A tryptophan sits among the helices of this target, a eukaryotic 14-3-3 domain-containing protein, with hydrophobic and charged side chains around it. The binder is a helical minibinder of 78 residues.

Target sequence: PPQSSDLNSIAHLWDELEQMVESMKNVAGMDVELTVEERNLLSVAYKNVIGARRASWRIISSLEQKEENKGGEDKLKMIREYRQTVETELKSICNDILDVLDKHLIPAANTGESKVFYYKM

Starting binder: MSELSKLSLKELAKIPKEMFLKIAKEYGVSSSALKEILEEVKKNYEETLSKSGLSEKLKKMIQKEIDNINNSLKQLSQ

Here is the predicted structure of the unmutated complex.
């Protein structure tokens, strides 16, 4: 089983990633064309939040499969609730970045390079 | 309509974080599995470092985050 310090490291990472997304959303909300540096930081901030959630989802899905083989119904209920909650969060994160792109970043983009960046994003 | 869909991202992020930590503690998620989370984030930072046009300040910041993740990976038990 994991130690408390391992779990604290994961919790701290998640808090840090959320803080980075919040900071970059504030910058995006200023409705000015972002620099190359700012666009890359925004992109990695969202990729990291999504990536951490996908990794945790994979971990929990592995536990779910193991518990189905054992027939552990109490554990399965909690695991399934987590998976549903994460899926809802991922949809909200995806909608959030699409909203920021549509309402702030793309309208403020003046160069072809920035527009290509946003459509690849 | 789910009550979860009405929460801000900041509020919503707390729920799956707390649920994951509870499950990991109670049901024994291995340290090697926890490394998957750290490695996913590290991969994204490494991909960003490979892009052109980054200032030296940003490169140093990203490298610091990678170094922090490497330290965490080293410290994970098992």
């Amino acid at each position: 089983p994991p130690q408390s310090s391992d779990l604290n490291s994961i919790a701290h990472l998640w808090d840090e990633l959320e803080q980075m997304v919040e900071s970059m959303k504030n910058v995006a909300g200023m409705d000015v064309e972002l620099t190359v540096e700012e666009r890359n930081l925004l992109s990695v901030a969202y990729k990291n939040v999504i990536g951490a959630r996908r990794a945790s989802w994979r971990i929990i899905s592995s536990l779910e499969q193991k518990e189905e083989n054992k027939g552990g119904e109490d554990k399965l209920k909690m695991i399934r609730e987590y998976r549903q909650t994460v899926e809802t969060e991922l949809k909200s994160i995806c909608n959030d970045i699409l909203d920021v792109l549509d309402k702030h970043l793309i309208p403020a983009a003046n160069t072809g390079e920035s527009k290509v960046f946003y459509y690849k994003m | 309509m789910s009550e979860l869909s009405k929460l801000s991202l900041k509020e919503l992020a707390k729920i799956p974080k707390e649920m994951f930590l509870k499950i990991a503690k109670e049901y024994g998620v291995s340290s090697s599995a926890l490394k998957e989370i750290l490695e996913e984030v590290k991969k994204n930072y490494e991909e960003t470092l490979s892009k052109s046009g980054l200032s030296e300040k940003l490169k140093k910041m990203i490298q610091k985050e990678i170094d922090n993740i490497n330290n965490s990976l080293k410290q994970l038990s098992q």

All structures and outcomes here are computed predictions, presumably reasonable guesses but not measured results. Each step makes several binder substitutions together and is compared with the reference, the best design so far. Substitutions carry forward only when a step improves on it.

## Step 1: Helix 2 and a loop

Scoring Met19→Phe, Lys25→Glu and Ser52→Ala suggests much poorer binding. Met19 lies against the target's Glu81, Tyr82 and Thr85, whereas the rigid ring keeps only Tyr82. Position 25 still touches target Leu7 despite its reversed charge, and position 52 stays peripheral. The binder's Ser31 also loses its hydrogen bond to target Asp6. No single cause stands out.

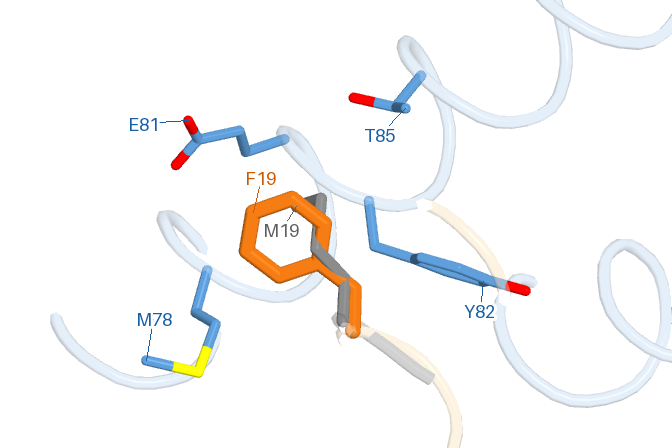
Met19→Phe beside target Met78, Glu81, Tyr82 and Thr85, with the old side chain gray, the new one orange and target residues blue. In every panel, a dashed line is a polar contact in that particular model; only those that persist from model to model count as bonds in the text.

## Step 2: Larger side chains

With Ser31→Phe, Leu58→Tyr and Leu76→Met, predicted affinity falls sharply. In helix 3, Phe31 gives up the hydrogen bond to target Asp6 and rests on the target's Pro1 and Pro2, perhaps a poor trade because chain ends are often mobile. Tyr58 keeps the same target partners, Glu37 and Leu41, and Met76 stays on Asp6.

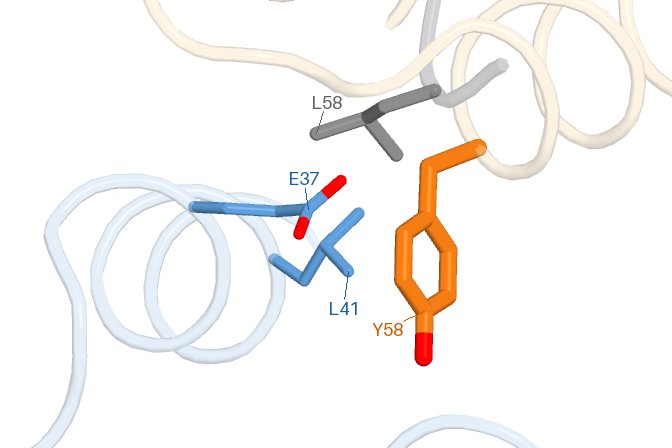
Leu58→Tyr beside target Glu37 and Leu41.

## Step 3: A charge reversal

Engineered into the reference, Lys17→Glu, Tyr45→Phe and Leu58→Ser loosen predicted binding. Binder Lys17 forms a salt bridge with target Asp15. Glutamate pairs with target Arg53 instead but also approaches the acidic Glu18, where repulsion may offset that gain. Phe45 adds contact with target Leu17, while Ser58 exchanges its packing for a hydrogen bond to target Glu37.

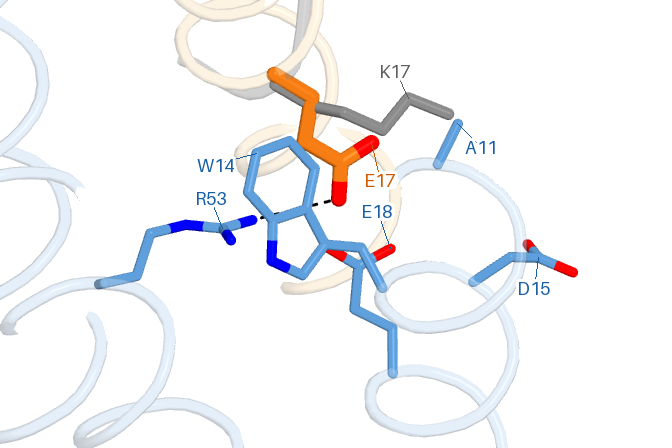
Lys17→Glu among target Ala11, Trp14, Asp15, Glu18 and Arg53.

## Step 4: A proline and two rings

The binder takes Pro16→Ser, Met19→Phe, Tyr27→Phe and Gln75→Arg, and its predicted affinity rises. This becomes the reference. In helix 2, Ser16 hydrogen-bonds to target Glu89, which proline cannot do. Tyr27 touches only target Lys75, but Phe27 also reaches Leu63, Glu67, Met78 and Ile79, plausibly because a ring without a hydroxyl is easier to bury. Arg75 only grazes target Ser9.

Phe19 now covers the target's Met78, Glu81 and Tyr82. It also appears in step 1, so its value cannot be read from either outcome alone.

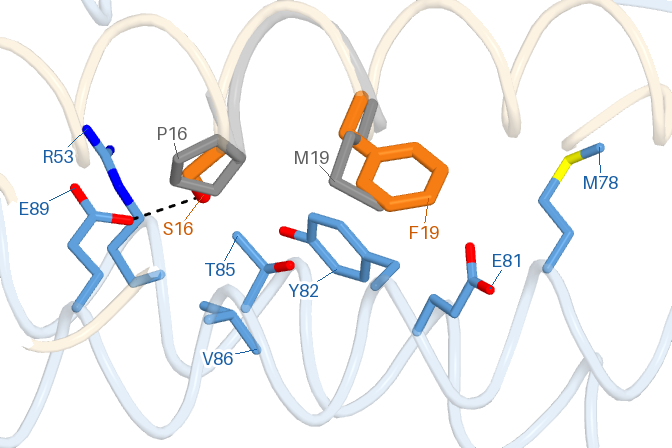
Pro16→Ser and Met19→Phe near target Met78, Glu81, Tyr82, Thr85 and Glu89.

## Step 5: Both central helices

Scoring Phe19→Ser, Leu21→Pro, Glu40→Leu and Val41→Phe suggests far weaker binding. The model cannot place the binder reliably, so only the old contacts guide us. Serine removes the ring lying on target Tyr82, proline may disrupt helix 2, and phenylalanine may crowd the space Val41 fills between target Leu13, Leu17 and Asn48. Leu40 also removes a salt bridge to target Arg58.

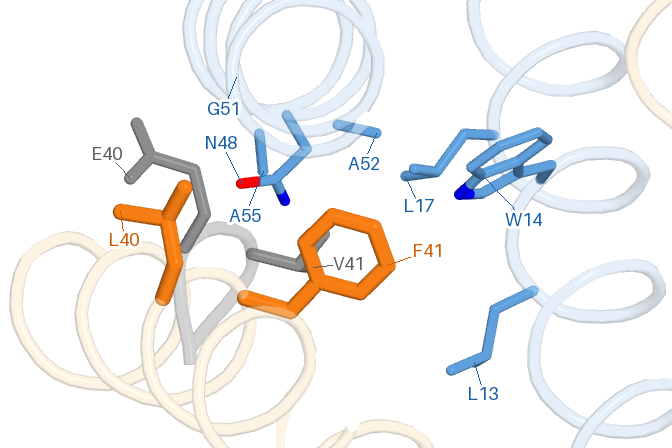
Val41→Phe and Glu40→Leu, with target Leu13, Leu17, Asn48 and Gly51.

## Step 6: The end of helix 2

With Lys25→Tyr, Glu26→Ala and Phe27→Tyr, predicted affinity falls. Tyr25 stays on target Leu7, and Ala26 gives up only a marginal contact. Restoring the hydroxyl at position 27 loses the target's Leu63, Glu67 and Ile79, mirroring step 4. That supports a preference for phenylalanine, without isolating it.

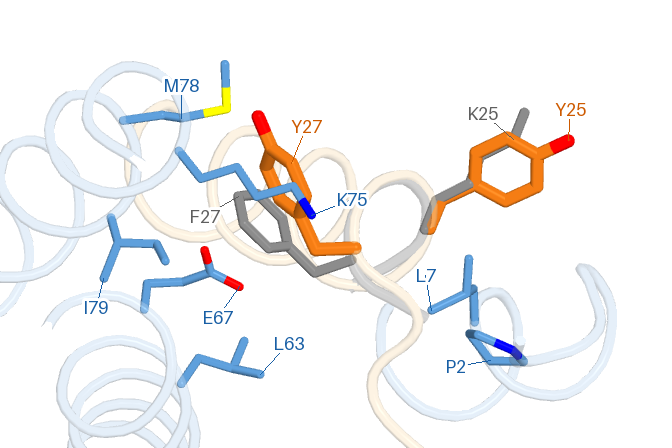
Phe27→Tyr and Lys25→Tyr near target Leu7, Leu63, Lys75, Met78 and Ile79.

## Step 7: Aromatics along helix 2

Introducing Leu12→Tyr, Ala24→Phe and Lys25→Val greatly loosens predicted binding. Tyr12 keeps target Glu89 but shifts from Thr88 to Ser92, while the binder's nearby Leu9 loses target Ser92 and Asp96. The larger ring may be displacing its neighbor. Phe24 settles on target Pro2 and Leu7, and the short Val25 makes no lasting contact.

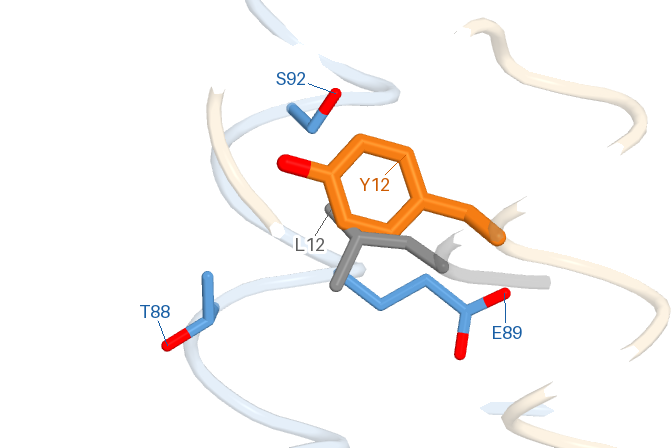
Leu12→Tyr beside target Thr88, Glu89 and Ser92.

## Step 8: Changes in polarity

The binder takes Leu12→Glu, Ser16→Leu, Val41→Lys and Lys51→Ser, and its predicted affinity drops steeply. No dependable bound structure emerges. Glu12 would put an acid beside target Glu89, Leu16 cannot keep serine's hydrogen bond to it, and Lys41 would push a charge between target Leu13 and Leu17. Any of these could outweigh removing Lys51 from beside the like-charged target Lys47.

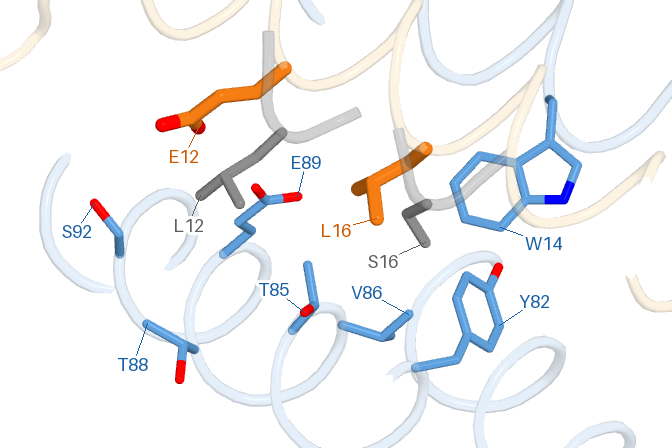
Ser16→Leu and Leu12→Glu, with target Thr85, Thr88 and Glu89.

## Step 9: Loops and edges

Scoring Ser2→Ala, Val29→Leu, Leu54→Ile and Glu65→Arg suggests essentially unchanged binding. In the loop after helix 2, Leu29 retains valine's hold on target Ile59 and Leu63. Arg65 removes a like-charge pairing with target Glu16 but only brushes it. Ala2 and Ile54 make little or no contact.

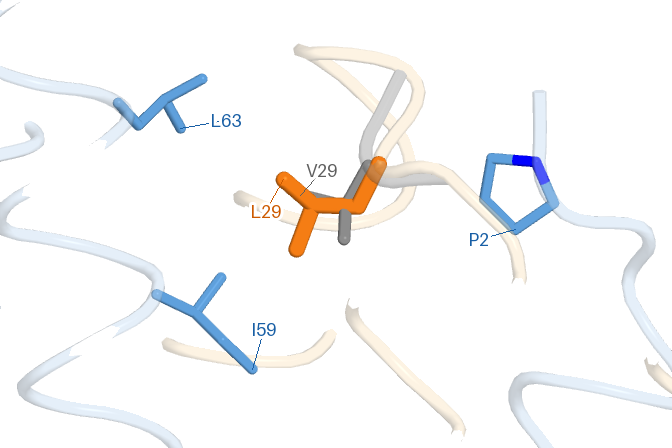
Val29→Leu beside target Pro2, Ile59 and Leu63.

## Step 10: Polar replacements

With Ile15→Lys, Ala33→Asp and Glu65→Gln, predicted affinity stays about where it is. Lys15 leans on target Thr85, and Asp33 keeps alanine's contact with target Ile59. These positions may be exposed enough for their charges to remain in water. Gln65 removes the like charge near target Glu16, again without evident benefit.

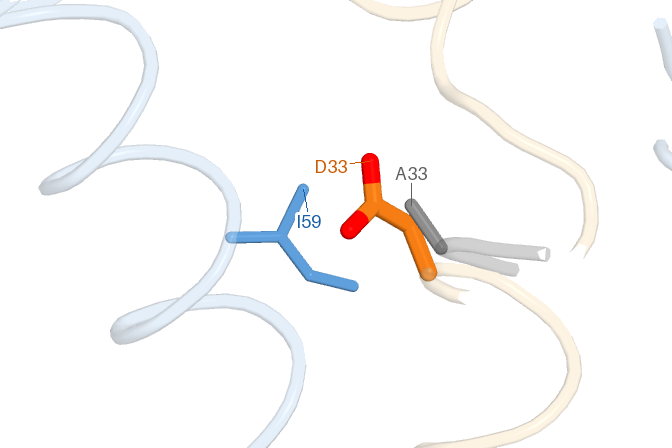
Ala33→Asp beside target Ile59.

## Step 11: An amide in helix 4

Engineered into the reference, Met1→Ser, Glu36→Ile and Leu58→Asn tighten predicted binding, and all are kept. Asn58 gives up target Leu41 but both packs against and hydrogen-bonds to target Glu37. Serine makes that bond in step 3 without the packing, so asparagine's extra reach may help. Ser1 and Ile36 only skim the target, though their contributions cannot be excluded.

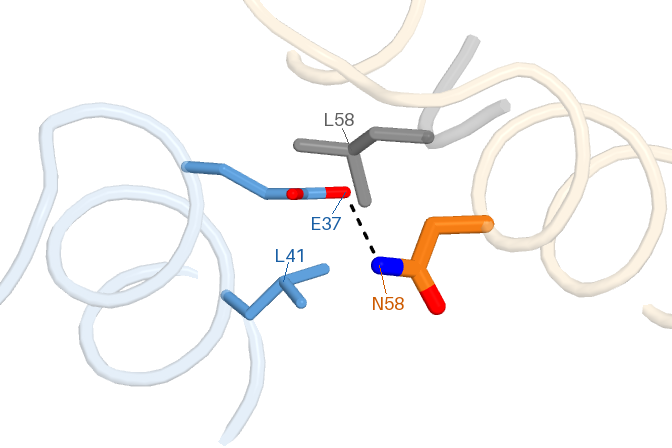
Leu58→Asn beside target Glu37 and Leu41.

## Step 12: Around the tryptophan

The binder takes Lys17→Arg, Phe20→Tyr and Glu40→Lys, and its predicted affinity falls a long way. Phe20 nests among the target's Trp14, Ser56, Ile60 and Tyr82. Tyr20 gains Ile10 but loses Trp14 and Ile60, suggesting that a hydroxyl fits this largely hydrophobic pocket badly. Arg17 preserves the salt bridge to target Asp15 yet also leaves Trp14, and Lys40 slips off target Gly51.

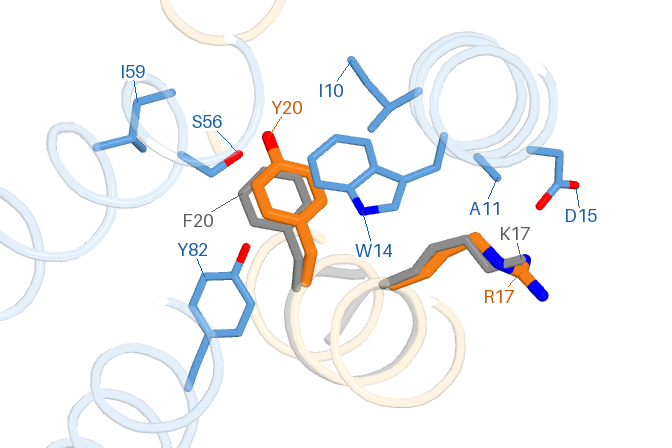
Phe20→Tyr and Lys17→Arg near target Ile10, Trp14, Asp15, Ser56 and Tyr82.

## Step 13: The polar face of helix 3

Scoring Leu4→Val, Glu40→Arg, Asn44→Ser and Glu65→Gln suggests little change in binding. Ser44 retains the hydrogen bond to target Asn48 but stops packing on target Lys47, whose backbone now accepts a bond from Arg40. Gln65 bonds to target Glu16, and Val4 moves from target Thr85 to Thr88. Exposed hydrogen bonds compete with water, which may explain why the new ones add no net gain.

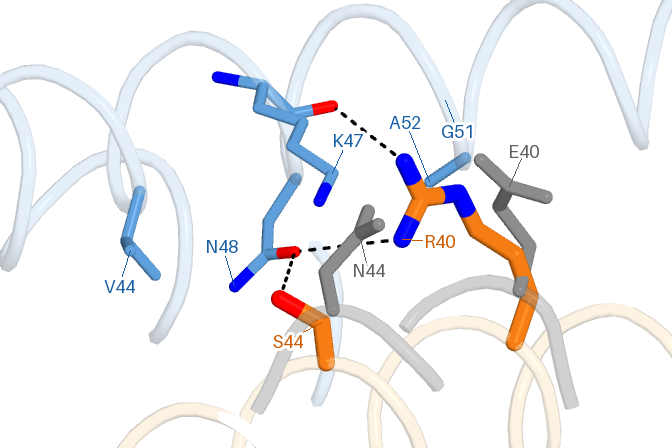
Glu40→Arg and Asn44→Ser near target Lys47, Asn48 and Gly51.

## Step 14: The start of helix 2

With Leu9→Lys, Ile15→Val and Ser72→Ala, predicted affinity holds roughly steady. Lys9 trades leucine's packing on target Ser92 and Ile93 for a salt bridge to Asp96, while approaching the target's own Lys25. These effects may cancel. Positions 15 and 72 remain marginal.

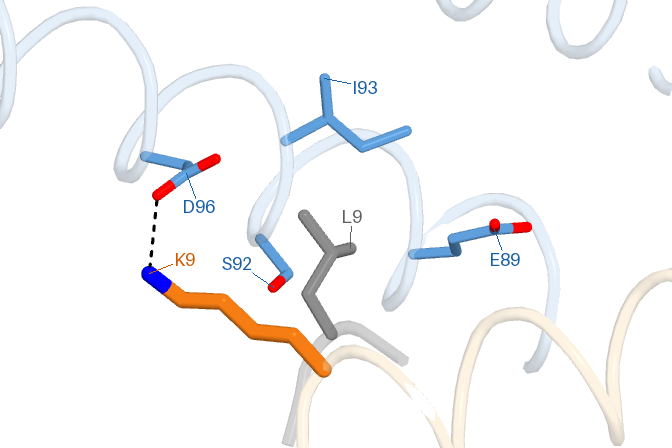
Leu9→Lys near target Ser92, Ile93 and Asp96.

## Step 15: Facing the target's first helix

Introducing Leu38→Tyr, Ser52→Ala and Ser72→Glu tightens predicted binding, giving a new reference. Tyr38 keeps leucine's contact with target Ile10, adds Leu13, and hydrogen-bonds to the backbone of Ser9 and Ile10. Here the hydroxyl has partners, which probably makes it easier to accommodate. The longer Glu72 also bonds to target Ser9, so the two may share the credit. Ala52 stays peripheral.

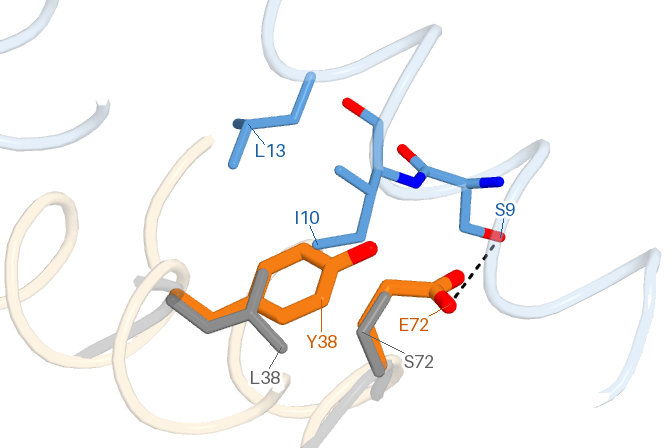
Leu38→Tyr and Ser72→Glu beside target Ser9, Ile10 and Leu13.

## Step 16: Replacing two rings

The binder takes Phe20→Met, Tyr45→Asn and Lys74→Glu, and its predicted affinity falls sharply. Met20 keeps target Trp14 and Tyr82 but loses Ser56, Ile59 and Ile60, so hydrophobicity without the ring's shape may be insufficient. Asn45 exchanges packing on target Val44 for a hydrogen bond to Asn48. Position 74 makes no lasting contact either way.

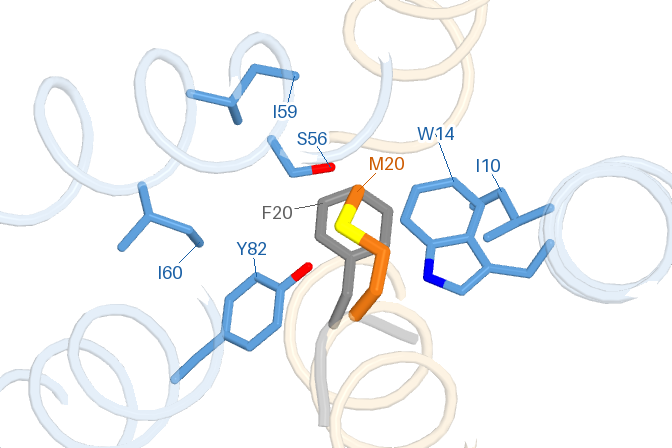
Phe20→Met among target Trp14, Ser56, Ile59, Ile60 and Tyr82.

## What this target wants

The best design is the one from step 15, which also carries the substitutions of steps 4 and 11. It is predicted to bind far better than the start, with a confidently modelled interface.

Final binder: SSELSKLSLKELAKISKEFFLKIAKEFGVSSSALKIIYEEVKKNYEETLSKAGLSEKNKKMIQKEIDNINNELKRLSQ

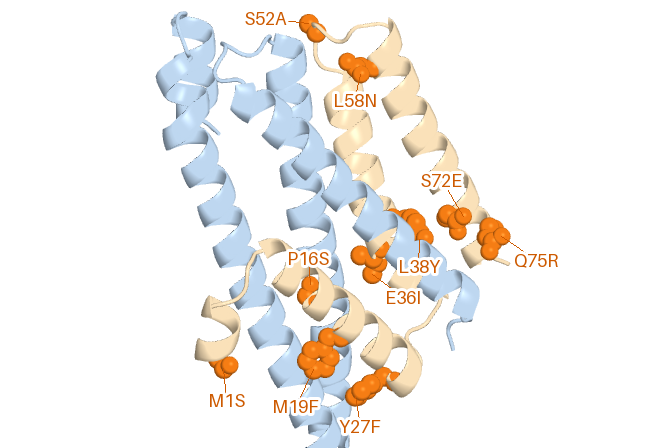
The final complex, with the target pale blue, the binder pale orange and side chains that differ from the start as orange spheres.

Since substitutions always come in groups, each preference is an inference. The predictions favor a hydrophobic core on binder helices 2 and 3: Phe20 between target Trp14 and Tyr82, Phe27 against target Leu63, Met78 and Ile79, and a compact Val41 by target Leu13 and Leu17. Binder Leu12, Phe19, Ile23, Ile37 and Tyr45 extend that surface.

Around it, they favor polar groups with a partner in reach: Lys17 for target Asp15, Ser16 for target Glu89, Asn58 for target Glu37, and Tyr38 and Glu72 for the region around target Ser9. Binder positions 9, 15, 33 and 65 appear tolerant.

They argue against tyrosine at binder positions 20 and 27 and methionine at 20. More tentatively, they disfavor bulk or charge at 12 and 41, an acid at 17, and proline in the middle of helix 2.